# Fitting an antibody Fv to an Rha family regulator

A glutamate sits in a short loop between helices of the target, an Rha family transcriptional regulator from Oxalobacteraceae. The starting antibody Fv meets it with an arginine, a lysine and a phenylalanine, all from the heavy chain. Every structure and outcome here comes from computing and comparing predicted interfaces, and none is measured.

Target sequence: MSKHLVEPGKVIELLGGNAKTAALCEVTPGAVSQWLHNGIPRTQLKYLRAVRPDVFGEAPAKRKRQRTPAPPP

Starting Fv: VH: QITLKESGPTLVKPTQTLTLTCTVSGFSVTERFVHWIRQPPGKALEWLGVIMLLDFKNYNAAFMSRLTITKDNSKNQVVLTMNNMDPVDTATYYCARKFGDTGYFYYWGQGTLVTVSS VL: DIQMTQSPSSLSASVGDRVTITCKASQDIYSDLAWYQQKPGKAPKLLIYDASSRATGVPDRFSGSGYGTDFTFTISSLQPEDIATYFCQQQADDEPTFGQGTKLEIK

Co-folded model of the target and the binder:
């Protein structure tokens, strides 16, 4: 099982919904709807992580270290 | 106007490597996926694979050991390479693109017949 | 992978006839099915997508129906220009597969 558990519904919402996700992956909106039940296919998930790393909790390339946590007050 | 056109050799010998080029116009290979699909004479279409954005690829498992799809963004071309050709690989080879959000192949090249024989 | 079984393999009909072709999927593909027309020496032309939606410019005589595993393609009134081979294709997973085709001839 992938170590990065991904809720399909949350990913699709962050991508802008079924239609935008379908266009990005060049699949039907119906196929994207089925991912809610079947999970996002591994090849699509790898692709999505590469083109939209922000959706998967990854920072844009340049800003990964600027959010060093502040100590508690 | 969106067009795709296959080019390359029409006759190869068994064991040789086939290289076909798909030249596209009306869109950039950096914006849309390009698929390769073949049709043996009198038989069903067979999907071979797709090159996606950022050079991500997905191949038909039956062909993945000898199939490579690459692209040249500056020439707006997608290249199919298939090693170790056999007479059963004789087919018309198409490049194709899907239409918008339909997920189905709307744009096809004219196809090129590749014959594999001694 | 998902296998598509198409019937009949060939069909002869007269101009004006209603023509019906079927495809059966080896597993549930919901409505993720297309129908293509292919004339000799030409690339396939998309007619129907999502089981029942006509592609742009496709005449009303072409229709599709079905859900799950059993799908039907219909030409309501056959025309001479409809001589072709017709294929179904599924897109329910990442590896599209095609039916073996139905050759349609005019009597």
């Amino acid at each position: 099982m992938s170590k990065h558990l991904v809720e399909p519904g949350k990913v699709i919402e962050l991508l802008g919904g079924n239609a935008k996700t379908a266009a990005l992956c060049e699949v039907t909106p119906g196929a994207v709807s089925q991912w809610l039940h079947n999970g996002i296919p591994r090849t699509q998930l790898k692709y999505l992580r590469a083109v939209r790393p922000d959706v998967f909790g990854e920072a844009p390339a340049k800003r990964k270290r600027q959010r060093t946590p502040a100590p508690p007050p | 106007q969106i067009t795709l056109k296959e080019s390359g050799p029409t006759l190869v010998k068994p064991t040789q490597t086939l290289t076909l080029t798909c030249t596209v116009s009306g869109f950039s290979v950096t914006e849309r996926f390009v698929h390769w699909i073949r049709q043996p004479p009198g038989k069903a279409l067979e999907w071979l694979g797709v090159i996606m954005l950022l050079d991500f690829k997905n191949y038909n498992a039956a062909f993945m050991s000898r199939l490579t799809i690459t692209k040249d963004n500056s020439k707006n071309q997608v290249v199919l390479t298939m090693n170790n050709m056999d007479p059963v690989d004789t087919a018309t080879y198409y490049c194709a693109r899907k239409f918008g959000d339909t997920g189905y192949f709307y744009y096809w090249g004219q196809g090129t017949l590749v014959t594999v024989s001694s | 992978d998902i296998q598509m079984t198409q019937s009949p393999s060939s069909l002869s009909a007269s101009v004006g006839d209603r023509v019906t072709i079927t495809c059966k999927a080896s597993q549930d593909i919901y409505s993720d099915l297309a129908w293509y027309q292919q004339k000799p020496g030409k690339a396939p032309k998309l007619l129907i997508y999502d089981a029942s939606s006509r592609a742009t410019g496709v005449p009303d005589r072409f229709s599709g129906s079905g859900y799950g595993t059993d799908f039907t393609f219909t030409i309501s009134s056959l025309q001479p220009e409809d001589i072709a081979t017709y294929f179904c294709q599924q897109q329910a997973d990442d590896e599209p597969t095609f039916g073996q085709g139905t050759k349609l001839e005019i009597k």

Numbering runs sequentially along each chain, without an antibody numbering scheme. Each mutant is compared with the parent sequence, meaning the best design up to that point.

## CDR-H2 and the target's glutamate loop

Is there any binding penalty from heavy-chain T30A and L54V? None; the prediction is a bonus, and both substitutions enter the parent sequence. Position 30, in CDR-H1, makes no lasting target contact as either residue. In CDR-H2, valine rests against target A50 and V51 just as leucine does, and its shorter side chain may fit these small nonpolar residues more neatly.

Elsewhere, heavy-chain D101 gains contact with target A23, while heavy-chain F56 leaves target A50 and light-chain D94 leaves target P41. Neither substitution can be credited alone.

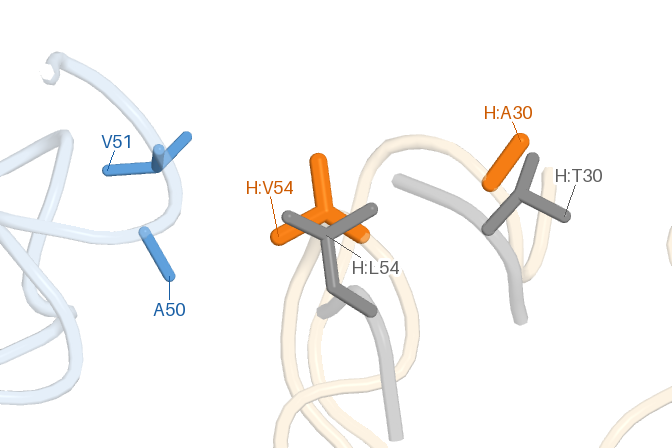
Heavy-chain L54V and T30A are shown with target A50 and V51, with old side chains in gray, new ones in orange and target residues in blue. Throughout, dashed lines are the polar contacts of just the one model drawn; the text goes by what most predictions agree on, which may be fewer bonds.

Suppose heavy-chain K98R and Y104L were present. Would the Fv become a poorer binder? Yes, a far poorer one by prediction, with no reliable placement on the target. In the parent's CDR-H3, K98 hydrogen-bonds to the backbone of target E26, and Y104 lies against target T28. Arginine keeps the charge but changes the donor geometry, while leucine removes a flat ring. Either could spoil the fit to this loop.

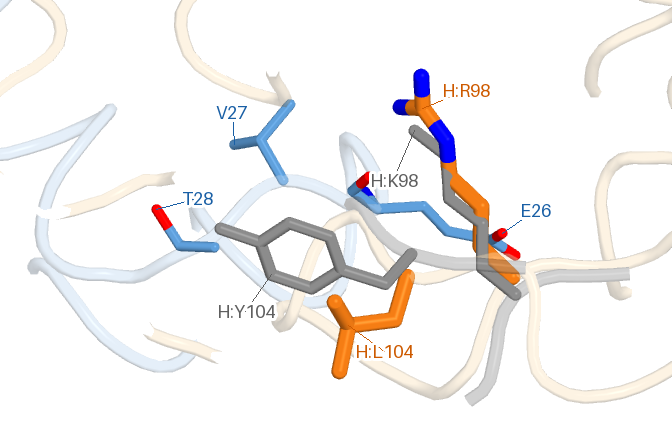
Heavy-chain K98R and Y104L are overlaid on the parent's pose beside target E26, V27 and T28.

Are heavy-chain V54L and N58L tolerated without loss of affinity? No, predicted affinity falls sharply, and the binding arrangement becomes uncertain. The parent's V54 meets target A50 and V51, and its N58 meets target T43. Leucine at 54 is compatible with docking in the starting Fv, which casts some suspicion on losing the polar amide beside a threonine, although the effects are not separated.

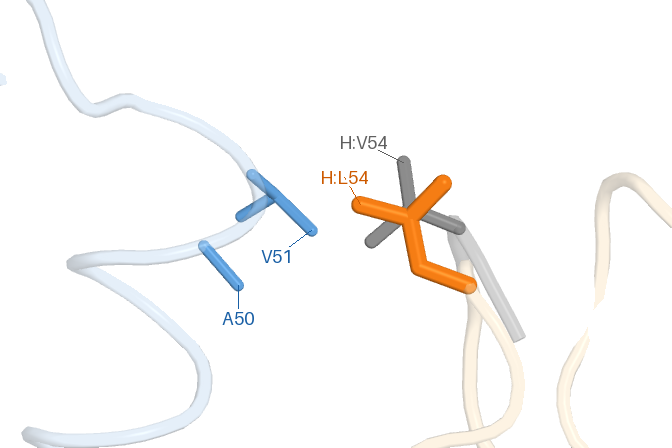
Heavy-chain V54L is shown with target A50 and V51.

## CDR-H1 and the surrounding loops

Would heavy-chain F33W with light-chain D50P likely compromise the hold on the target? Yes, severely in the model, which finds no dependable complex. The parent's F33 nestles against target C25, E26 and Y47 and makes a backbone hydrogen bond to E26. Light-chain D50, in CDR-L2, only grazes target T28. Tryptophan may be too large for its site, or proline may distort the light-chain loop.

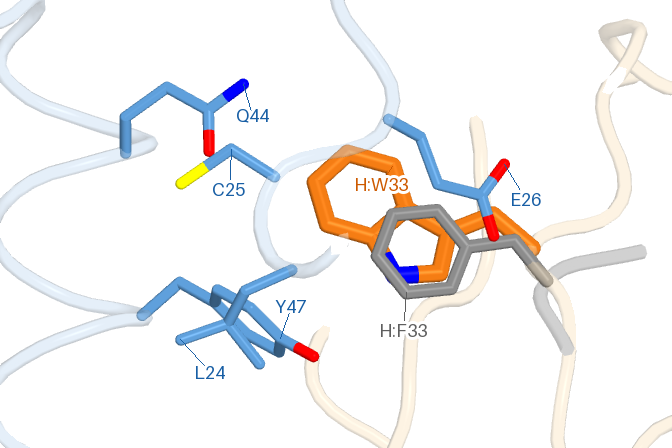
Heavy-chain F33W is shown with target L24, C25, E26, Q44 and Y47.

Assume heavy-chain F33K and light-chain D94Q were introduced. Is binding predicted to drop? Yes, steeply, and the new contacts cannot be assigned. Lysine puts a flexible, charged chain where a ring meets target C25, E26 and Y47. In CDR-L3, glutamine lengthens and neutralizes a residue that touches and hydrogen-bonds to target T43. Any attraction between the lysine and target E26 seems insufficient to compensate.

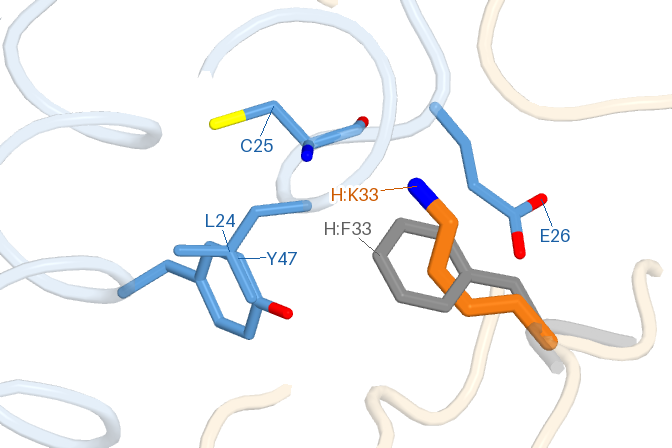
Heavy-chain F33K is superimposed on the parent's pose with target L24, C25, E26 and Y47.

Would the mutant with heavy-chain F33I and D101E bind better or worse than the parent sequence? Much worse, as computed, and without a settled orientation. Isoleucine is hydrophobic, but its branched shape may not replace a flat ring against target C25, E26 and Y47. Glutamate also lengthens the CDR-H3 side chain that touches target A23, so either change could be responsible.

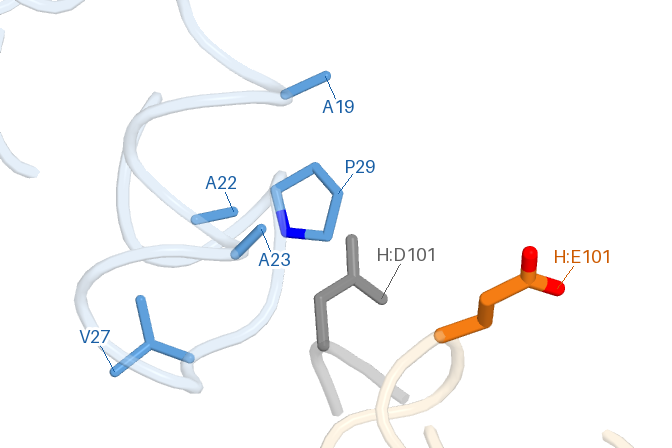
Heavy-chain D101E is overlaid on the parent's pose with target A19, A22, A23, V27 and P29.

## CDR-H3 and the target's tyrosine helix

Do heavy-chain D101R and G103M carry any binding penalty? None; they bring a large predicted bonus, and both are carried forward. Position 101 trades its contact with target A23 for a faint one with target P29. At 103, glycine merely brushes target E26 and T28, whereas methionine lies against A23, E26 and V27.

A flexible, nonpolar side chain plausibly fills space that glycine leaves empty. Removing a negative charge in the neighborhood of target E26 may also help, so the gain belongs to the pair.

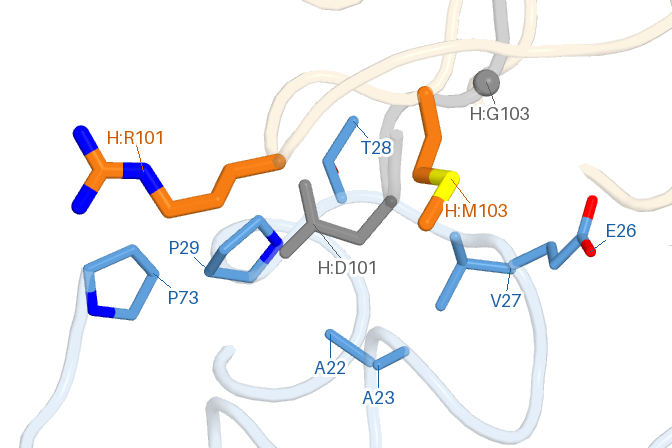
Heavy-chain G103M and D101R are shown with target A22, A23, E26, V27, T28, P29 and P73.

Suppose heavy-chain L53Y and light-chain D94Q were present. Would binding be poorer? Yes, it is expected to be far poorer, with no trustworthy docking. The parent's L53, in CDR-H2, sits against target Y47 and V51, where a rigid tyrosine might crowd the helix. Glutamine at light-chain 94 could also disturb the hydrogen bond to target T43.

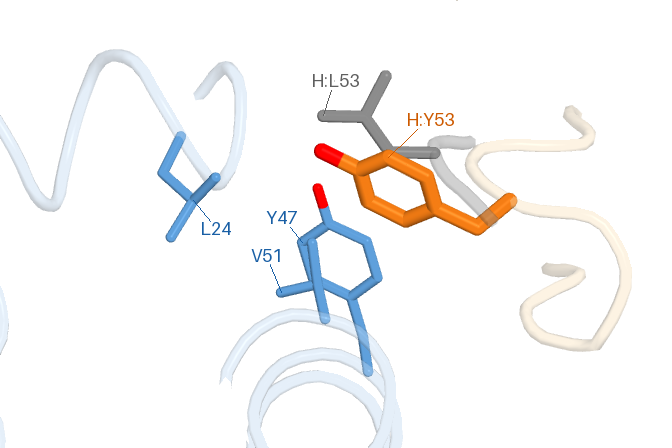
Heavy-chain L53Y is placed on the parent's pose beside target L24, Y47 and V51.

Can the Fv take heavy-chain F33L and L53Y without losing affinity? No, the computed loss is large, and the mutant's position is unresolved. Both original residues touch target Y47, with F33 also reaching target C25 and E26, and L53 reaching target V51. Swapping the aromatic and aliphatic character of these positions keeps a similar overall chemistry, so the placement of each shape probably matters.

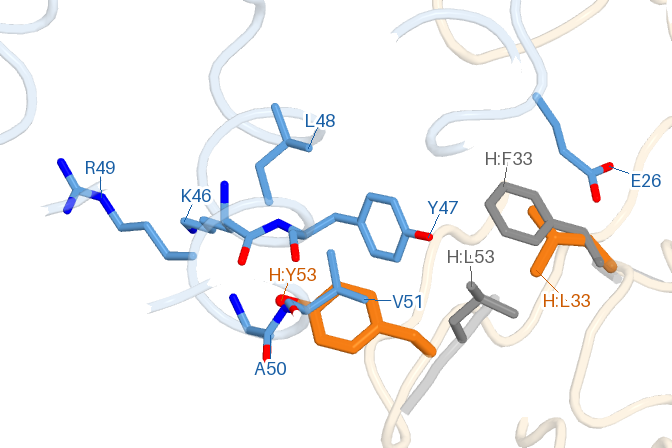
Heavy-chain F33L and L53Y are overlaid on the parent's pose with target E26 and K46 through V51.

Would heavy-chain R101H with light-chain D94Y likely loosen the Fv's grip? Yes, the modelled grip weakens greatly, and no convincing complex emerges. R101 only skims target P29, so its contacts explain little, though histidine would give up most of its charge. Tyrosine at light-chain 94 replaces a small hydrogen-bond partner of target T43 with a bulky ring that may not fit.

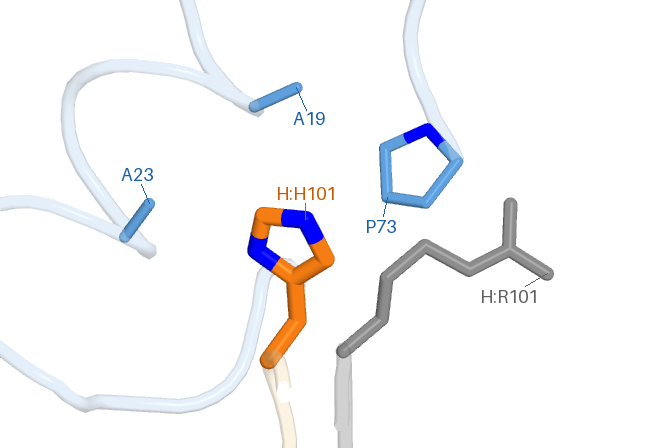
Heavy-chain R101H is superimposed on the parent's pose with target A19, A23 and P73.

Assume heavy-chain F56T and N58D were introduced. Is binding predicted to fall? Yes, it is. In CDR-H2, F56 covers target K46 and Y47, while threonine reaches only Y47. Aspartate at 58 keeps the contact with target T43. Heavy-chain L53 also loses target V51, although light-chain Y30 gains a hydrogen bond to target Q34. Thinner coverage of the helix is a plausible cause, but the added charge may contribute.

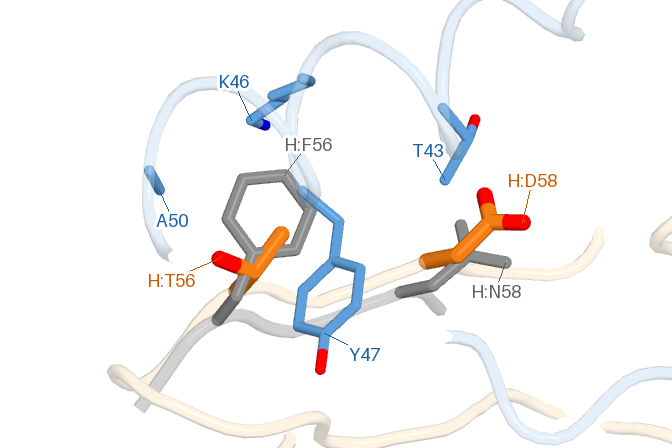
Heavy-chain F56T and N58D are shown with target T43, K46, Y47 and A50.

Would the mutant with heavy-chain F33K and F56K bind better or worse than the parent sequence? Far worse, by prediction, and it cannot be placed with any certainty. Both parent rings touch target Y47, and lysines offer it no comparable flat surface. The lysine at 56 might also be repelled by target K46, against which the phenylalanine rests.

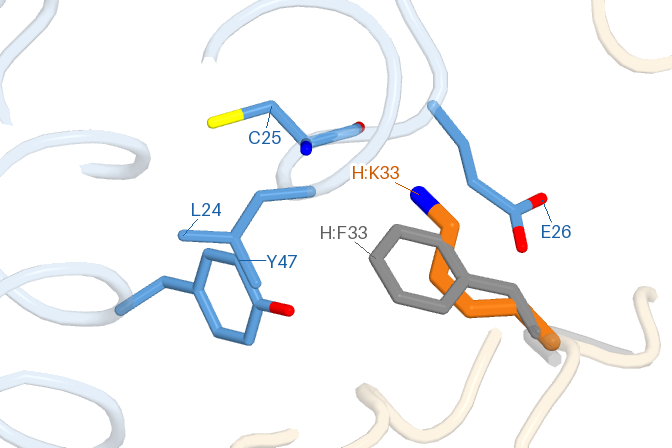
Heavy-chain F33K is overlaid on the parent's pose with target L24, C25, E26 and Y47.

Is there a binding penalty from heavy-chain F33G and V54P? Yes, a heavy one is predicted. Glycine keeps the backbone hydrogen bond to target E26 but loses the ring's packing against C25, E26 and Y47. Proline gives up valine's contacts with target A50 and V51, and heavy-chain L53 also slips off V51. Light-chain D94 gains packing against target T43. The surviving backbone bond apparently cannot make up for so much lost surface.

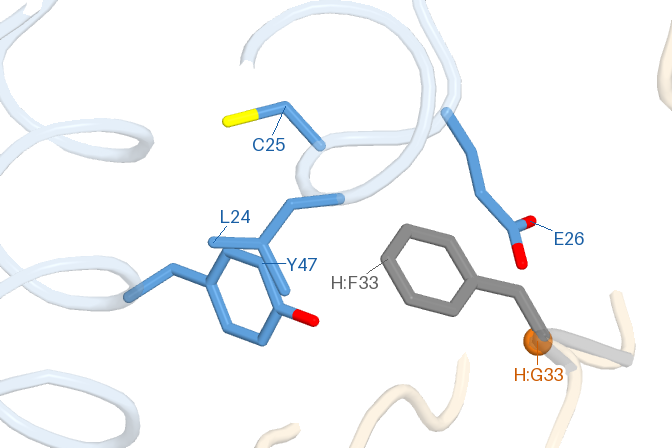
Heavy-chain F33G is shown with target L24, C25, E26 and Y47.

## CDR-L1 and the target's loop threonine

Suppose heavy-chain G100A and light-chain D32E were present. Would the Fv become a poorer binder? No, it is predicted to be a better one, and both substitutions join the parent sequence. In the parent, light-chain D32 of CDR-L1 scarcely reaches target T28, whereas glutamate both touches it and hydrogen-bonds to it. The extra methylene probably brings the carboxylate within comfortable range. Heavy-chain position 100 has no stable target contact before or after, but alanine could help by stiffening CDR-H3.

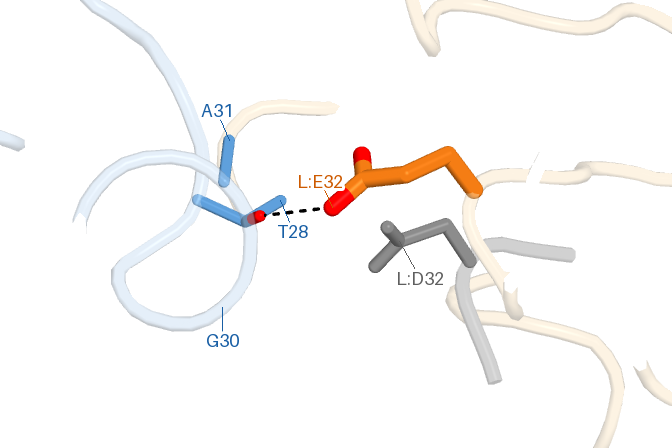
Light-chain D32E is shown with target T28, G30 and A31.

## The heavy-chain contacts around target V51

Are heavy-chain V54L and R101S tolerated without loss of affinity? No, modelled affinity drops a long way. Valine at 54 touches target A50 and V51, while leucine retains only V51. Neither arginine nor serine at 101 holds a steady contact here. The result agrees with a preference for valine, but the contacts do not explain its size, and the lost charge could matter too.

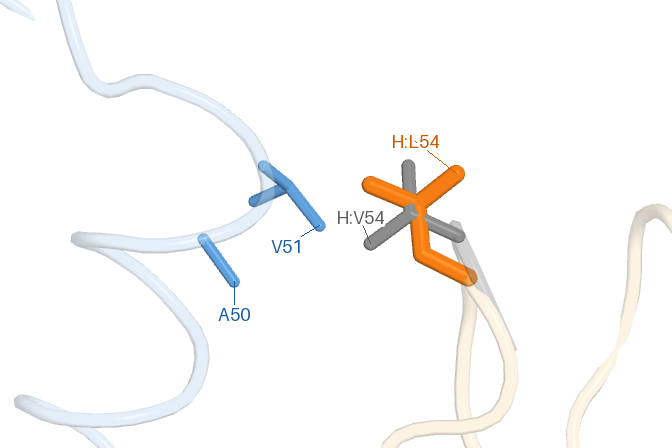
Heavy-chain V54L is shown beside target A50 and V51.

Would heavy-chain L53K and N58H likely compromise the hold on the target? Unlikely; the predicted hold stays about the same, and the parent sequence is retained. Lysine keeps leucine's contacts with target Y47 and V51, presumably through the hydrocarbon part of its side chain. Histidine, polar like asparagine, still meets target T43.

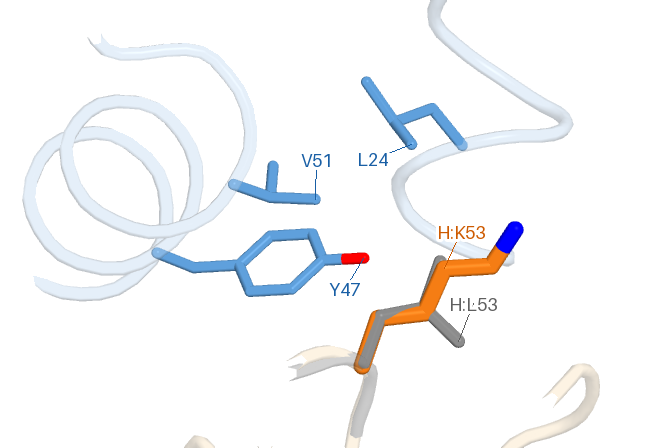
Heavy-chain L53K is shown with target L24, Y47 and V51.

Assume heavy-chain F33L and L53Y were introduced into this parent sequence. Is binding predicted to drop? Yes, drastically, with no credible bound arrangement. F33 still meets target C25, E26 and Y47 in the parent, and L53 meets target Y47 and V51. As before, reshaping both neighbors of target Y47 may spoil the fit, and the substitutions adopted in between do not rescue the pair.

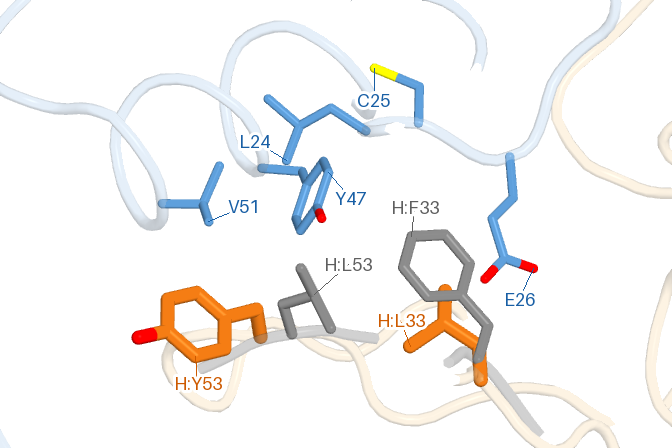
Heavy-chain L53Y and F33L are overlaid on the parent's pose with target L24, C25, E26, Y47 and V51.

## The whole interface

The best design carries heavy-chain T30A, L54V, G100A, D101R and G103M with light-chain D32E. It is predicted to bind far better than the starting Fv, and its interface is modelled with confidence.

Best design: VH: QITLKESGPTLVKPTQTLTLTCTVSGFSVAERFVHWIRQPPGKALEWLGVIMLVDFKNYNAAFMSRLTITKDNSKNQVVLTMNNMDPVDTATYYCARKFARTMYFYYWGQGTLVTVSS VL: DIQMTQSPSSLSASVGDRVTITCKASQDIYSELAWYQQKPGKAPKLLIYDASSRATGVPDRFSGSGYGTDFTFTISSLQPEDIATYFCQQQADDEPTFGQGTKLEIK

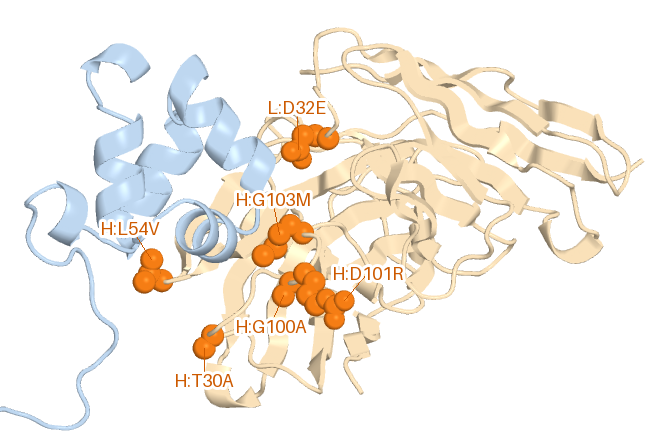
The whole complex shows the target in pale blue and the Fv in pale orange, with side chains that differ from the start as orange spheres.

At the target's loop, the predictions favor surrounding E26 with a salt bridge from heavy-chain R32, a hydrogen bond to its backbone from heavy-chain K98, and the ring of heavy-chain F33. They also favor a long nonpolar side chain at heavy-chain 103 along target E26 to T28, with heavy-chain Y104 and a glutamate at light-chain 32 meeting T28.

Along the helix bearing target Y47, they favor nonpolar coverage from heavy-chain M52, L53 and F56, with a compact valine at 54. Target T43 is best served by polar partners at heavy-chain 58 and light-chain 94, while light-chain Y30 touches target Q34 and hydrogen-bonds to target N38. Heavy-chain K53 and H58 are tolerated together.

The predictions argue against replacing heavy-chain F33 or F56 or light-chain D94, and against tyrosine at heavy-chain 53 or proline at 54. Since every mutant carries paired substitutions, these cautions are inferences, and the best supported is to keep phenylalanine at heavy-chain 33.